# Side-chain edits in a minibinder against non-symbiotic hemoglobin 2

The target was non-symbiotic hemoglobin 2 from Brachionus plicatilis.

Target sequence: MGSCSSTDLIDKHDQNSLLSTSDIILLRNSWREIVHQGQEKFAVEFMVRLFTIYPNFKHLWWFLKDVNTEENLRNNSQVLVHGQKMFDAIDKSIYSLEDINSCCFALINLGRIHFKIGVREEHFKLTLNLKPIYEVLTMTLADGLGENFDNKTKNCWKKFLTFIECQMKIGFEKN

Starting minibinder: SAKEEFEELQKAMMKLHNDPTPEAKQAVLDSVEKIEKYPEEERSKMVGKMGFFYIFLYLFALLN

Backbone model:
Amino acid sequence: MGSCSSTDLIDKHDQNSLLSTSDIILLRNSWREIVHQGQEKFAVEFMVRLFTIYPNFKHLWWFLKDVNTEENLRNNSQVLVHGQKMFDAIDKSIYSLEDINSCCFALINLGRIHFKIGVREEHFKLTLNLKPIYEVLTMTLADGLGENFDNKTKNCWKKFLTFIECQMKIGFEKN
Amino acid sequence: SAKEEFEELQKAMMKLHNDPTPEAKQAVLDSVEKIEKYPEEERSKMVGKMGFFYIFLYLFALLN
């Protein structure tokens, strides 16, 4: 009975916001365009923005604690590596929507795995709360898509990240 | 020790990300099972204390 509790990410329709077939198509088409334009540059810009707007995220990457300017972040090889890992994870997550029931079970299990290794509420606000990721990612997508990043597309990405967060929280909270 | 097991988990996750095989995925899952056997307080402190790369971003790779 996995009803999803709203988080700070969703402000209106979180309890009834399911990914439709048209949402998935729009999500994949917009993502494919970003990958086509150059995944690496967007991955770097995403990480730079994340650490600039949300400096507390930099503490999760303790090896970056002394890297303090946008220029130095942009030139840091570990920023590129971790940005690519994040974008690869996004890519795999979008692909997994082909079988949404299987995707749900995988995400619930992923939440359970987080709990098993000792992730707790004190880590939660920076690891399983996806609002900072959503905000920074949509800025980055807007850069690449320009006028094609309309409100429909932005809402589709909000629904996608909300879906991920909700499924992971179910697994995290239920054992 | 719990520290050694968390270091092994990190290594397994890096291998899975770089070479996503069923064997690499199973190694991550096996490492999680070993960590789960340690006391809850010890696990939670290791997650916070080691600056462990908060790891849901990389565990998306388990969504193969």

All structures and effects on binding described here were computed, not measured.

## Variant 1: E36D

Binder Glu36, on helix 2, rested against target Lys116. When E36D was introduced, predicted binding was essentially unchanged. Asp36 still reached Lys116, and in a shifted pose binder Glu33 formed a salt bridge to the same lysine. The length of the acid apparently mattered little, and the starting design remained the current lead.

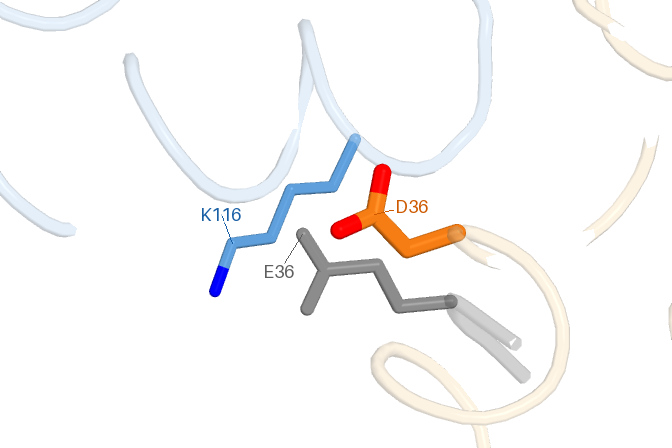
E36D beside target Lys116, with the old side chain in gray, the new one in orange and the target in blue. In every panel, a dashed line is a polar contact in that particular model; the text goes by what most predictions agree on, which may be fewer bonds.

## Variant 2: M14Q

On helix 1, binder Met14 lay against target Lys85. The prediction for M14Q was a probable gain in affinity, and the variant became the current lead. Gln14 made no lasting contact with the target, so the contacts did not explain the gain.

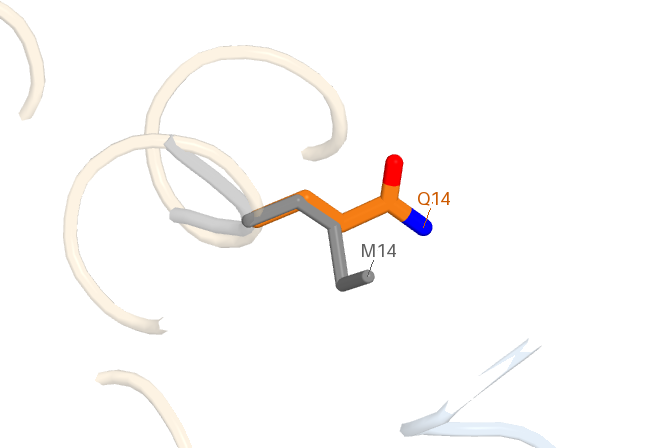
M14Q, with the old binder superimposed on the new pose and no target residue near enough to draw.

## Variant 3: E36K

E36K reversed the charge of binder Glu36, next to target Lys116. The edit brought a steep decline in predicted binding and was dropped. Lys36 still touched Lys116, but the pose moved. Repulsion between the lysines was the likely cause, and a new salt bridge from binder Glu33 to Lys116 did not compensate.

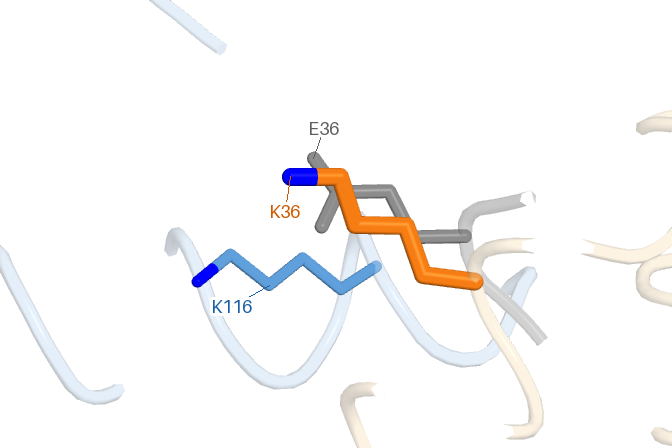
E36K beside target Lys116.

## Variant 4: F6L, R43Y and F56Y

Binder Phe6 (helix 1) and Arg43 (helix 3) both touched target Ile117, and Arg43 also hydrogen-bonded to the backbone of target Lys116. Binder Phe56 (helix 4) met target His114, Leu130 and Met168. Together, F6L, R43Y and F56Y amounted to a large predicted loss and were discarded. The variant could not be placed reliably on the target, so neither its contacts nor the share of each edit could be judged.

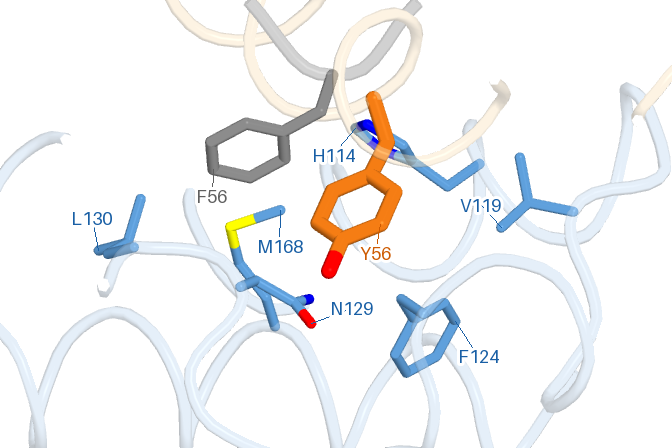
F56Y, superimposed on the earlier pose, among target His114, Val119, Phe124, Asn129, Leu130 and Met168.

## Variant 5: N18Q, I35T and F52M

Binder Asn18 (helix 1) grazed target Lys85, while binder Ile35 (helix 2) and Phe52 (helix 4) lay against target Ile117 and His123, respectively. When N18Q, I35T and F52M entered the current lead, modelled binding weakened greatly, and none was kept.

In the altered pose, Gln18 had no stable partner, Thr35 only brushed target Lys116 and Ile117, and Met52 met target Phe57 and Trp61. Binder Leu9 also lost Ile117. Poorer nonpolar cover of that residue may have contributed, although the edits could not be separated.

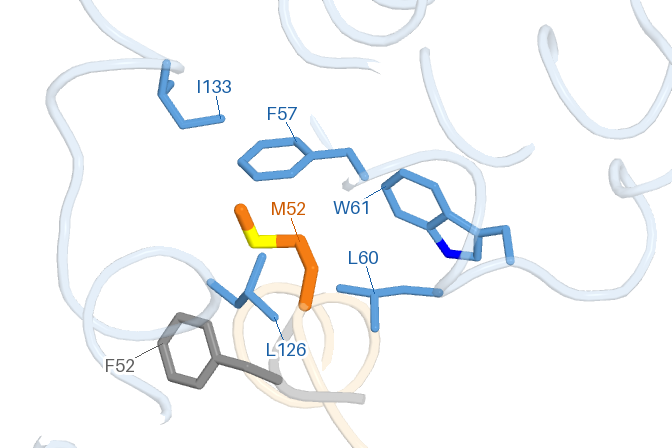
F52M near target Phe57, Leu60 and Trp61, with the old binder superimposed on the new pose.

## Variant 6: E36D, S44K and Y54K

Binder Glu36 touched target Lys116, binder Ser44 (helix 3) hydrogen-bonded to target Glu122 and His123, and binder Tyr54 (helix 4) had no consistent partner in the current lead. E36D, S44K and Y54K read as a probable gain in predicted affinity, and all were carried forward.

Asp36 kept its contact. Lys44 formed a salt bridge with Glu122, lay along target Arg120 and His123, and retained the main-chain bond to His123. Lys54 reached target Leu60 and Trp61 and hydrogen-bonded to the Leu60 backbone. Lysine's nonpolar stem and charged tip plausibly suited such mixed surfaces, but no single edit could be credited.

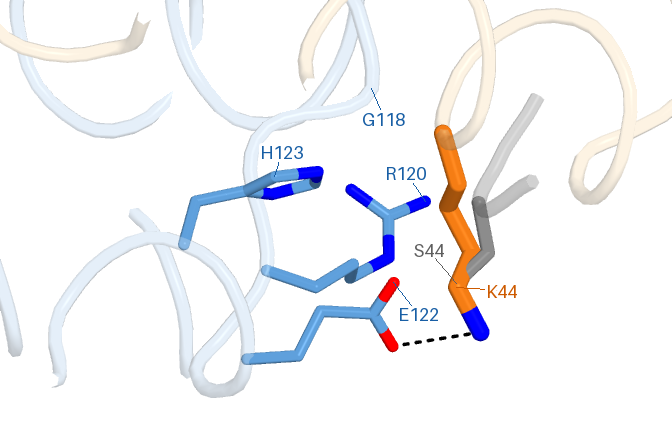
S44K with target Gly118, Arg120, Glu122 and His123.

## Variant 7: K54V, L59I and L63N

Along binder helix 4, Lys54 engaged target Leu60 and Trp61, Leu59 touched target His114, and Leu63 covered target Ala106, Leu107 and Leu110. Introducing K54V, L59I and L63N produced a decline in computed binding, and the current lead stood.

The pose changed, and each residue found other target partners: Val54 met His114 and Thr127, Ile59 met Lys85, and Asn63 hydrogen-bonded to Lys92. The lost bond to Leu60, the loss of a nonpolar side chain at 63 and the lower helix propensity of the replacements were all possible causes.

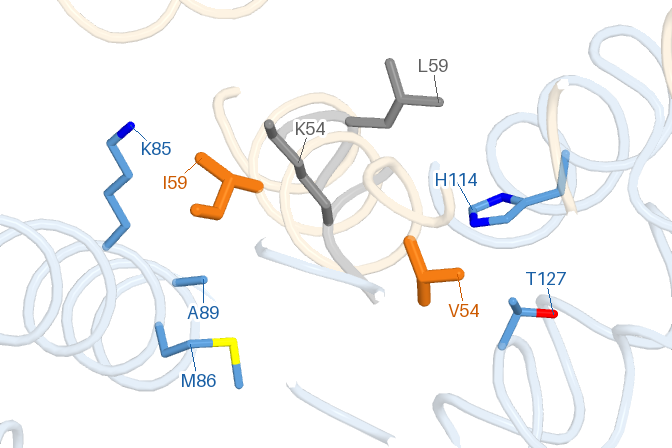
K54V and L59I near target Lys85, His114 and Thr127, with the old binder superimposed on the new pose.

## Variant 8: L59P

L59P replaced the binder leucine beside target His114. It was a loss for predicted binding and was not retained. Pro59 touched target Leu110 instead, and binder Phe52 also left His114. Proline lacks the amide hydrogen needed for helical hydrogen bonding, so it may have distorted helix 4.

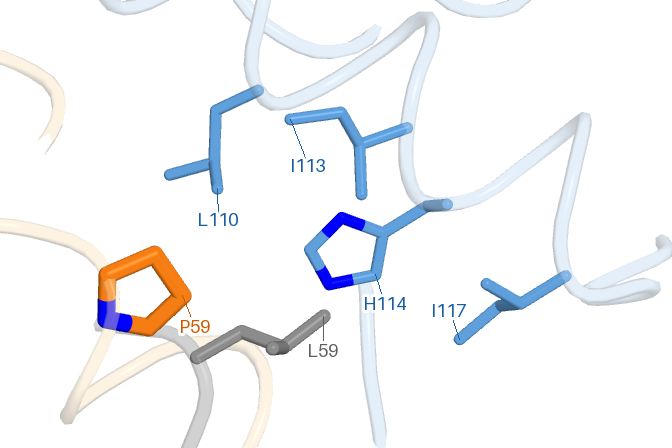
L59P with target Leu110, Ile113, His114 and Ile117.

## Variant 9: H17F

Binder His17, on helix 1, sat against target His82 and Lys85. When H17F was introduced, predicted binding improved, and the variant became the current lead. Phe17 kept both partners, and the backbone of binder Asn18 gained a hydrogen bond to Lys85. A larger, less polar ring probably fitted better against the target's histidine ring and lysine stem.

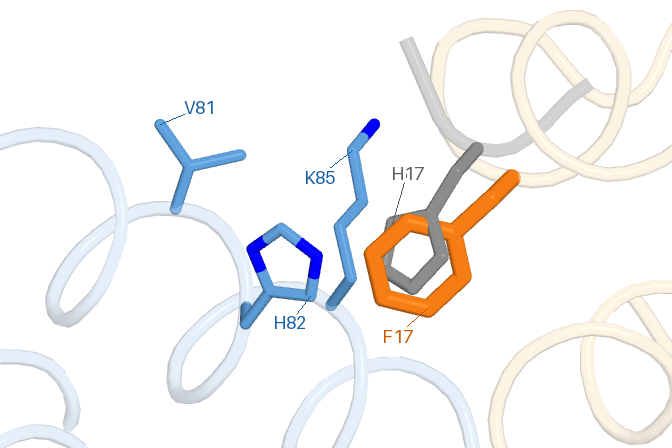
H17F with target Val81, His82 and Lys85.

## Variant 10: R43Y

Binder Arg43 bonded to the backbone of target Lys116 and touched Ile117, while lying near the like charge of target Arg120. The computed verdict on R43Y alone was a probable large loss of affinity, and the edit was rejected. Tyr43 contacted Ile117 and Arg120 without the backbone bond, the pose shifted, and binder Lys44 let go of target Arg120 and His123. The hydrogen bond was apparently worth more than relief from repulsion.

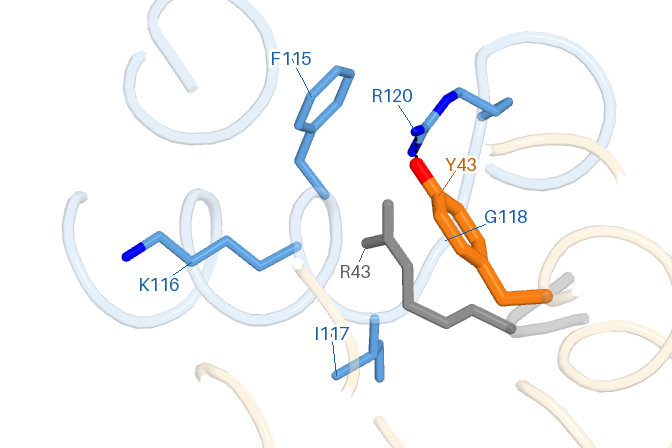
R43Y with target Phe115, Lys116, Ile117, Gly118 and Arg120.

## Variant 11: D36W

D36W put a bulky aromatic ring where binder Asp36 touched target Lys116. The result was no appreciable shift in predicted binding, and Asp36 stayed. Trp36 reached target Phe115 as well as Lys116, to no evident benefit. The position seemed to need neither an acid nor a small residue, which pointed again to positive charge as the trouble with lysine.

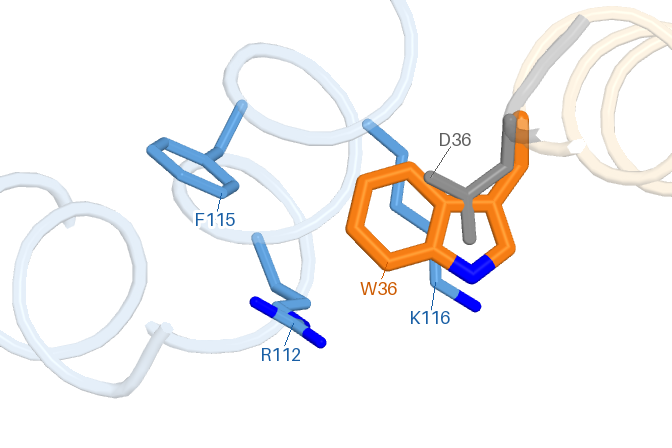
D36W with target Arg112, Phe115 and Lys116.

## Variant 12: F17N

F17N exchanged the binder ring resting on target His82 and Lys85 for a small amide. This was a heavy loss for modelled binding, so Phe17 was kept. Asn17 held no persistent contact, and the hydrogen bonds from binder Asn18 to target Lys85 and from binder Lys54 to target Leu60 disappeared. The order of phenylalanine, then histidine, then asparagine suggested that this site rewarded a broad nonpolar surface.

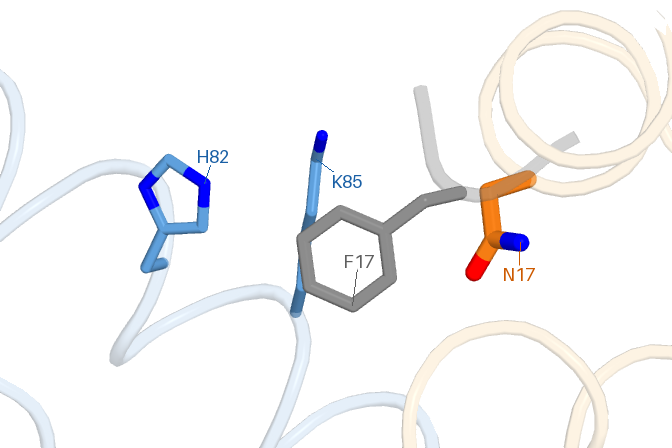
F17N with target His82 and Lys85.

## Variant 13: V47F

Binder Val47, on helix 3, nestled against target Ile117, Gly118, Val119 and His123. When V47F was introduced, predicted binding weakened sharply, and the edit was set aside. Phe47 touched the same residues, but binder Leu29 and Ile35 parted from target Ile113 and Ile117, respectively. The ring was probably too large for the site and levered helix 2 away from its partners.

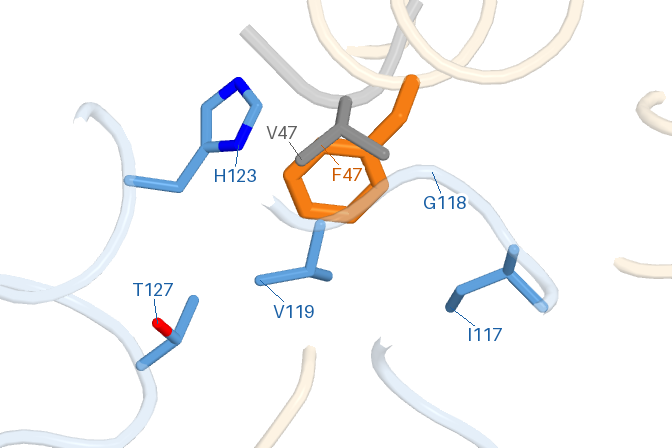
V47F with target Ile117, Gly118, Val119, His123 and Thr127.

## Variant 14: L9E

Binder Leu9, on helix 1, formed part of the cluster around target Ile117. The prediction for L9E pointed to a large fall in affinity, and leucine was retained. Glu9 did not engage the target, and other contacts lapsed, including that of binder Phe52 with target Phe124. A carboxylate is costly to remove from water and was presumably ill suited to this nonpolar setting.

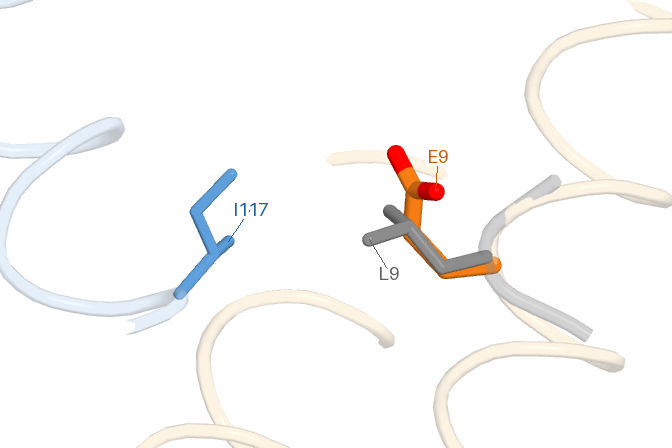
L9E beside target Ile117.

## Variant 15: R43A

R43A cut binder Arg43, the partner of target Lys116 and Ile117, back to a methyl group. What followed was a steep decline in computed binding, and the current lead was unchanged. Ala43 only skimmed target Ile117 and Gly118, and the bond to the Lys116 backbone was gone. Both a large and a small replacement had now fared badly, suggesting a need for arginine's reach and hydrogen-bond donors.

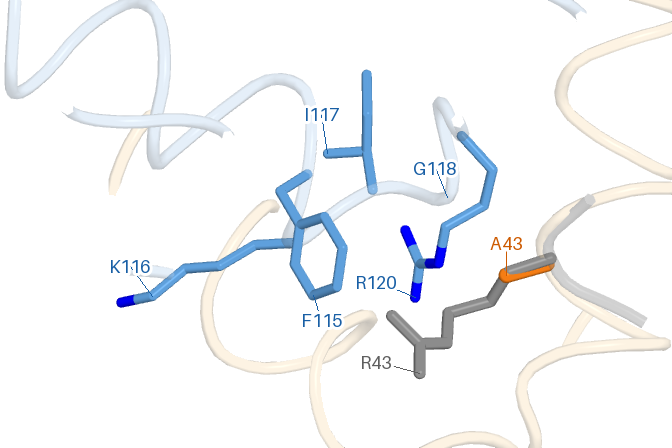
R43A with target Phe115, Lys116, Ile117, Gly118 and Arg120.

## Variant 16: V32L

Binder Val32, on helix 2, fitted against target Ile113, Lys116 and Ile117. V32L counted as a major loss for predicted binding and was discarded. Leu32 kept both isoleucines but lost Lys116, while binder Leu29 and Ile35 lost their contacts with Ile113 and Ile117. As at position 47, extra bulk seemed to displace neighbors, here with only one added carbon.

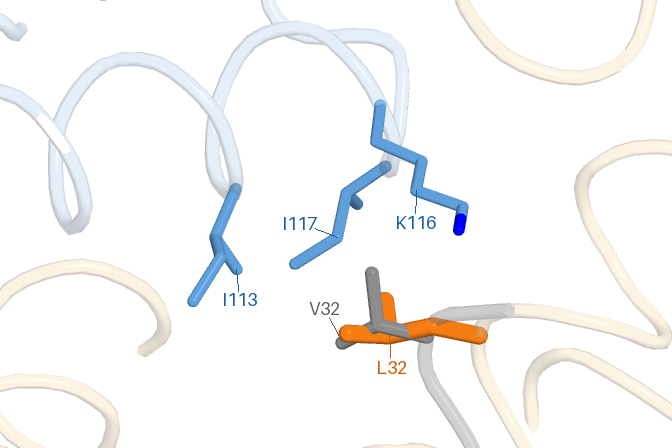
V32L with target Ile113, Lys116 and Ile117.

## Variant 17: N18P

Binder Asn18 hydrogen-bonded through its backbone to target Lys85. With N18P in the current lead, predicted binding was weakened, and the edit was dropped. Pro18 preserved the bond, so the contacts offered no explanation. Strain in helix 1 was one possibility.

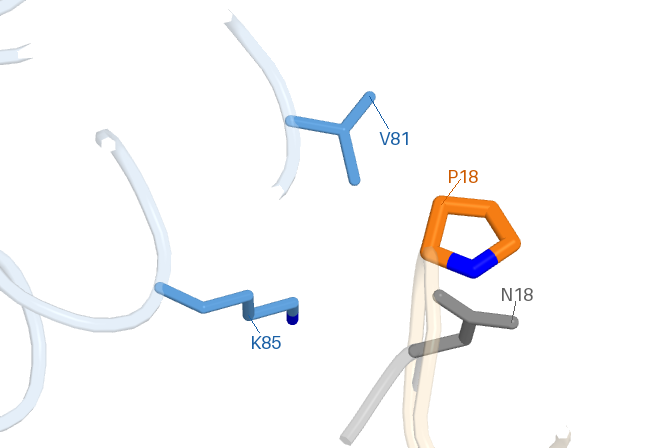
N18P with target Val81 and Lys85.

## Variant 18: K44D

Binder Lys44 formed a salt bridge with target Glu122 and touched target Arg120 and His123. K44D was predicted to make little real difference to affinity, and Lys44 stayed. Asp44 gave up the salt bridge but hydrogen-bonded to His123, while binder Leu62 gained target Ile113. The salt bridge appeared dispensable, or at least easily offset.

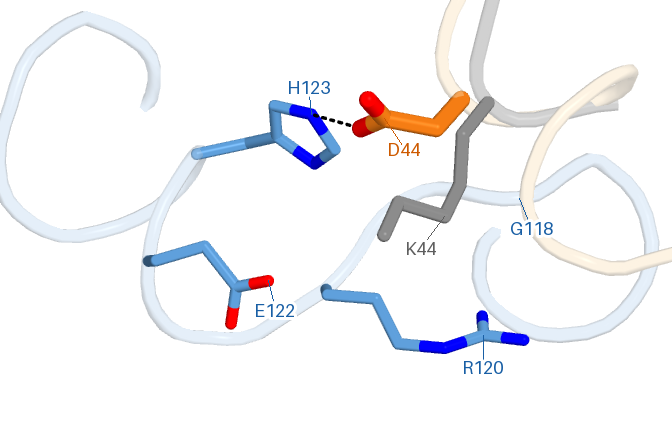
K44D with target Gly118, Arg120, Glu122 and His123.

## Variant 19: M46Q

Binder Met46, on helix 3, had no regular contact with the target. M46Q proved a gain for predicted binding and was adopted. Gln46 likewise had no target partner. Elsewhere, the main-chain bond to target Lys85 passed from binder Asn18 to Phe17, binder Leu62 gained target Ile113, and binder Leu63 lost target Leu107. These exchanges did not clearly explain the gain, which was presumably indirect.

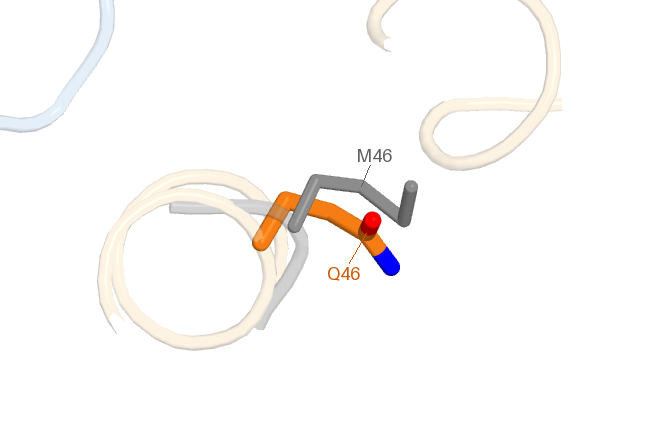
M46Q, with no target residue near enough to draw.

## The final design

Variant 19 was the best design overall, with predicted binding far better than at the start and a confidently modelled interface. It carried M14Q, H17F, E36D, S44K, M46Q and Y54K.

Final sequence: SAKEEFEELQKAMQKLFNDPTPEAKQAVLDSVEKIDKYPEEERKKQVGKMGFFKIFLYLFALLN

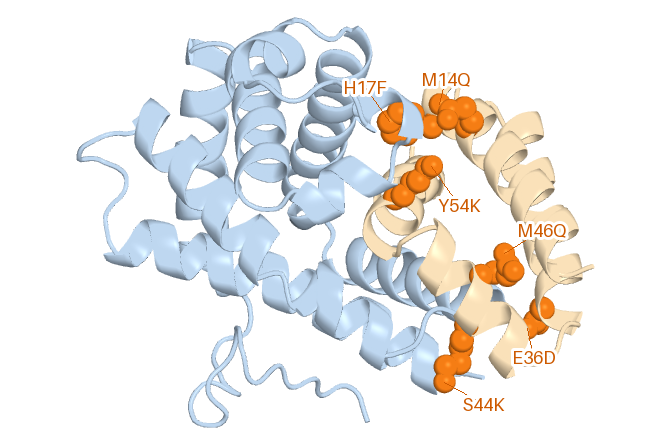
The final complex, with the target in pale blue, the binder in pale orange and the side chains that differ from the start as orange spheres.

## What this target wants from a binder

The predictions favored a close nonpolar fit around target Ile113 and Ile117, supplied by binder residues including Phe6, Leu9, Leu29, Val32, Ile35 and Val47. They favored arginine at binder position 43, bonded to the target Lys116 backbone, and a nonpolar ring at 17, against target His82 and Lys85. Helix 4 added a broad aromatic and aliphatic face, with binder Lys54 reaching target Leu60 and Trp61, although that lysine was never tested alone.

Binder position 36 accepted either acid or tryptophan, and position 44 accepted either charge. Glutamine was preferred to methionine at 14 and 46, for reasons the contacts left unclear.

The predictions disfavored enlarging the valines at 32 and 47, placing an acid at 9 or a small polar residue at 17, replacing Arg43, setting a positive charge at 36, and putting proline into the helices at 18 or 59.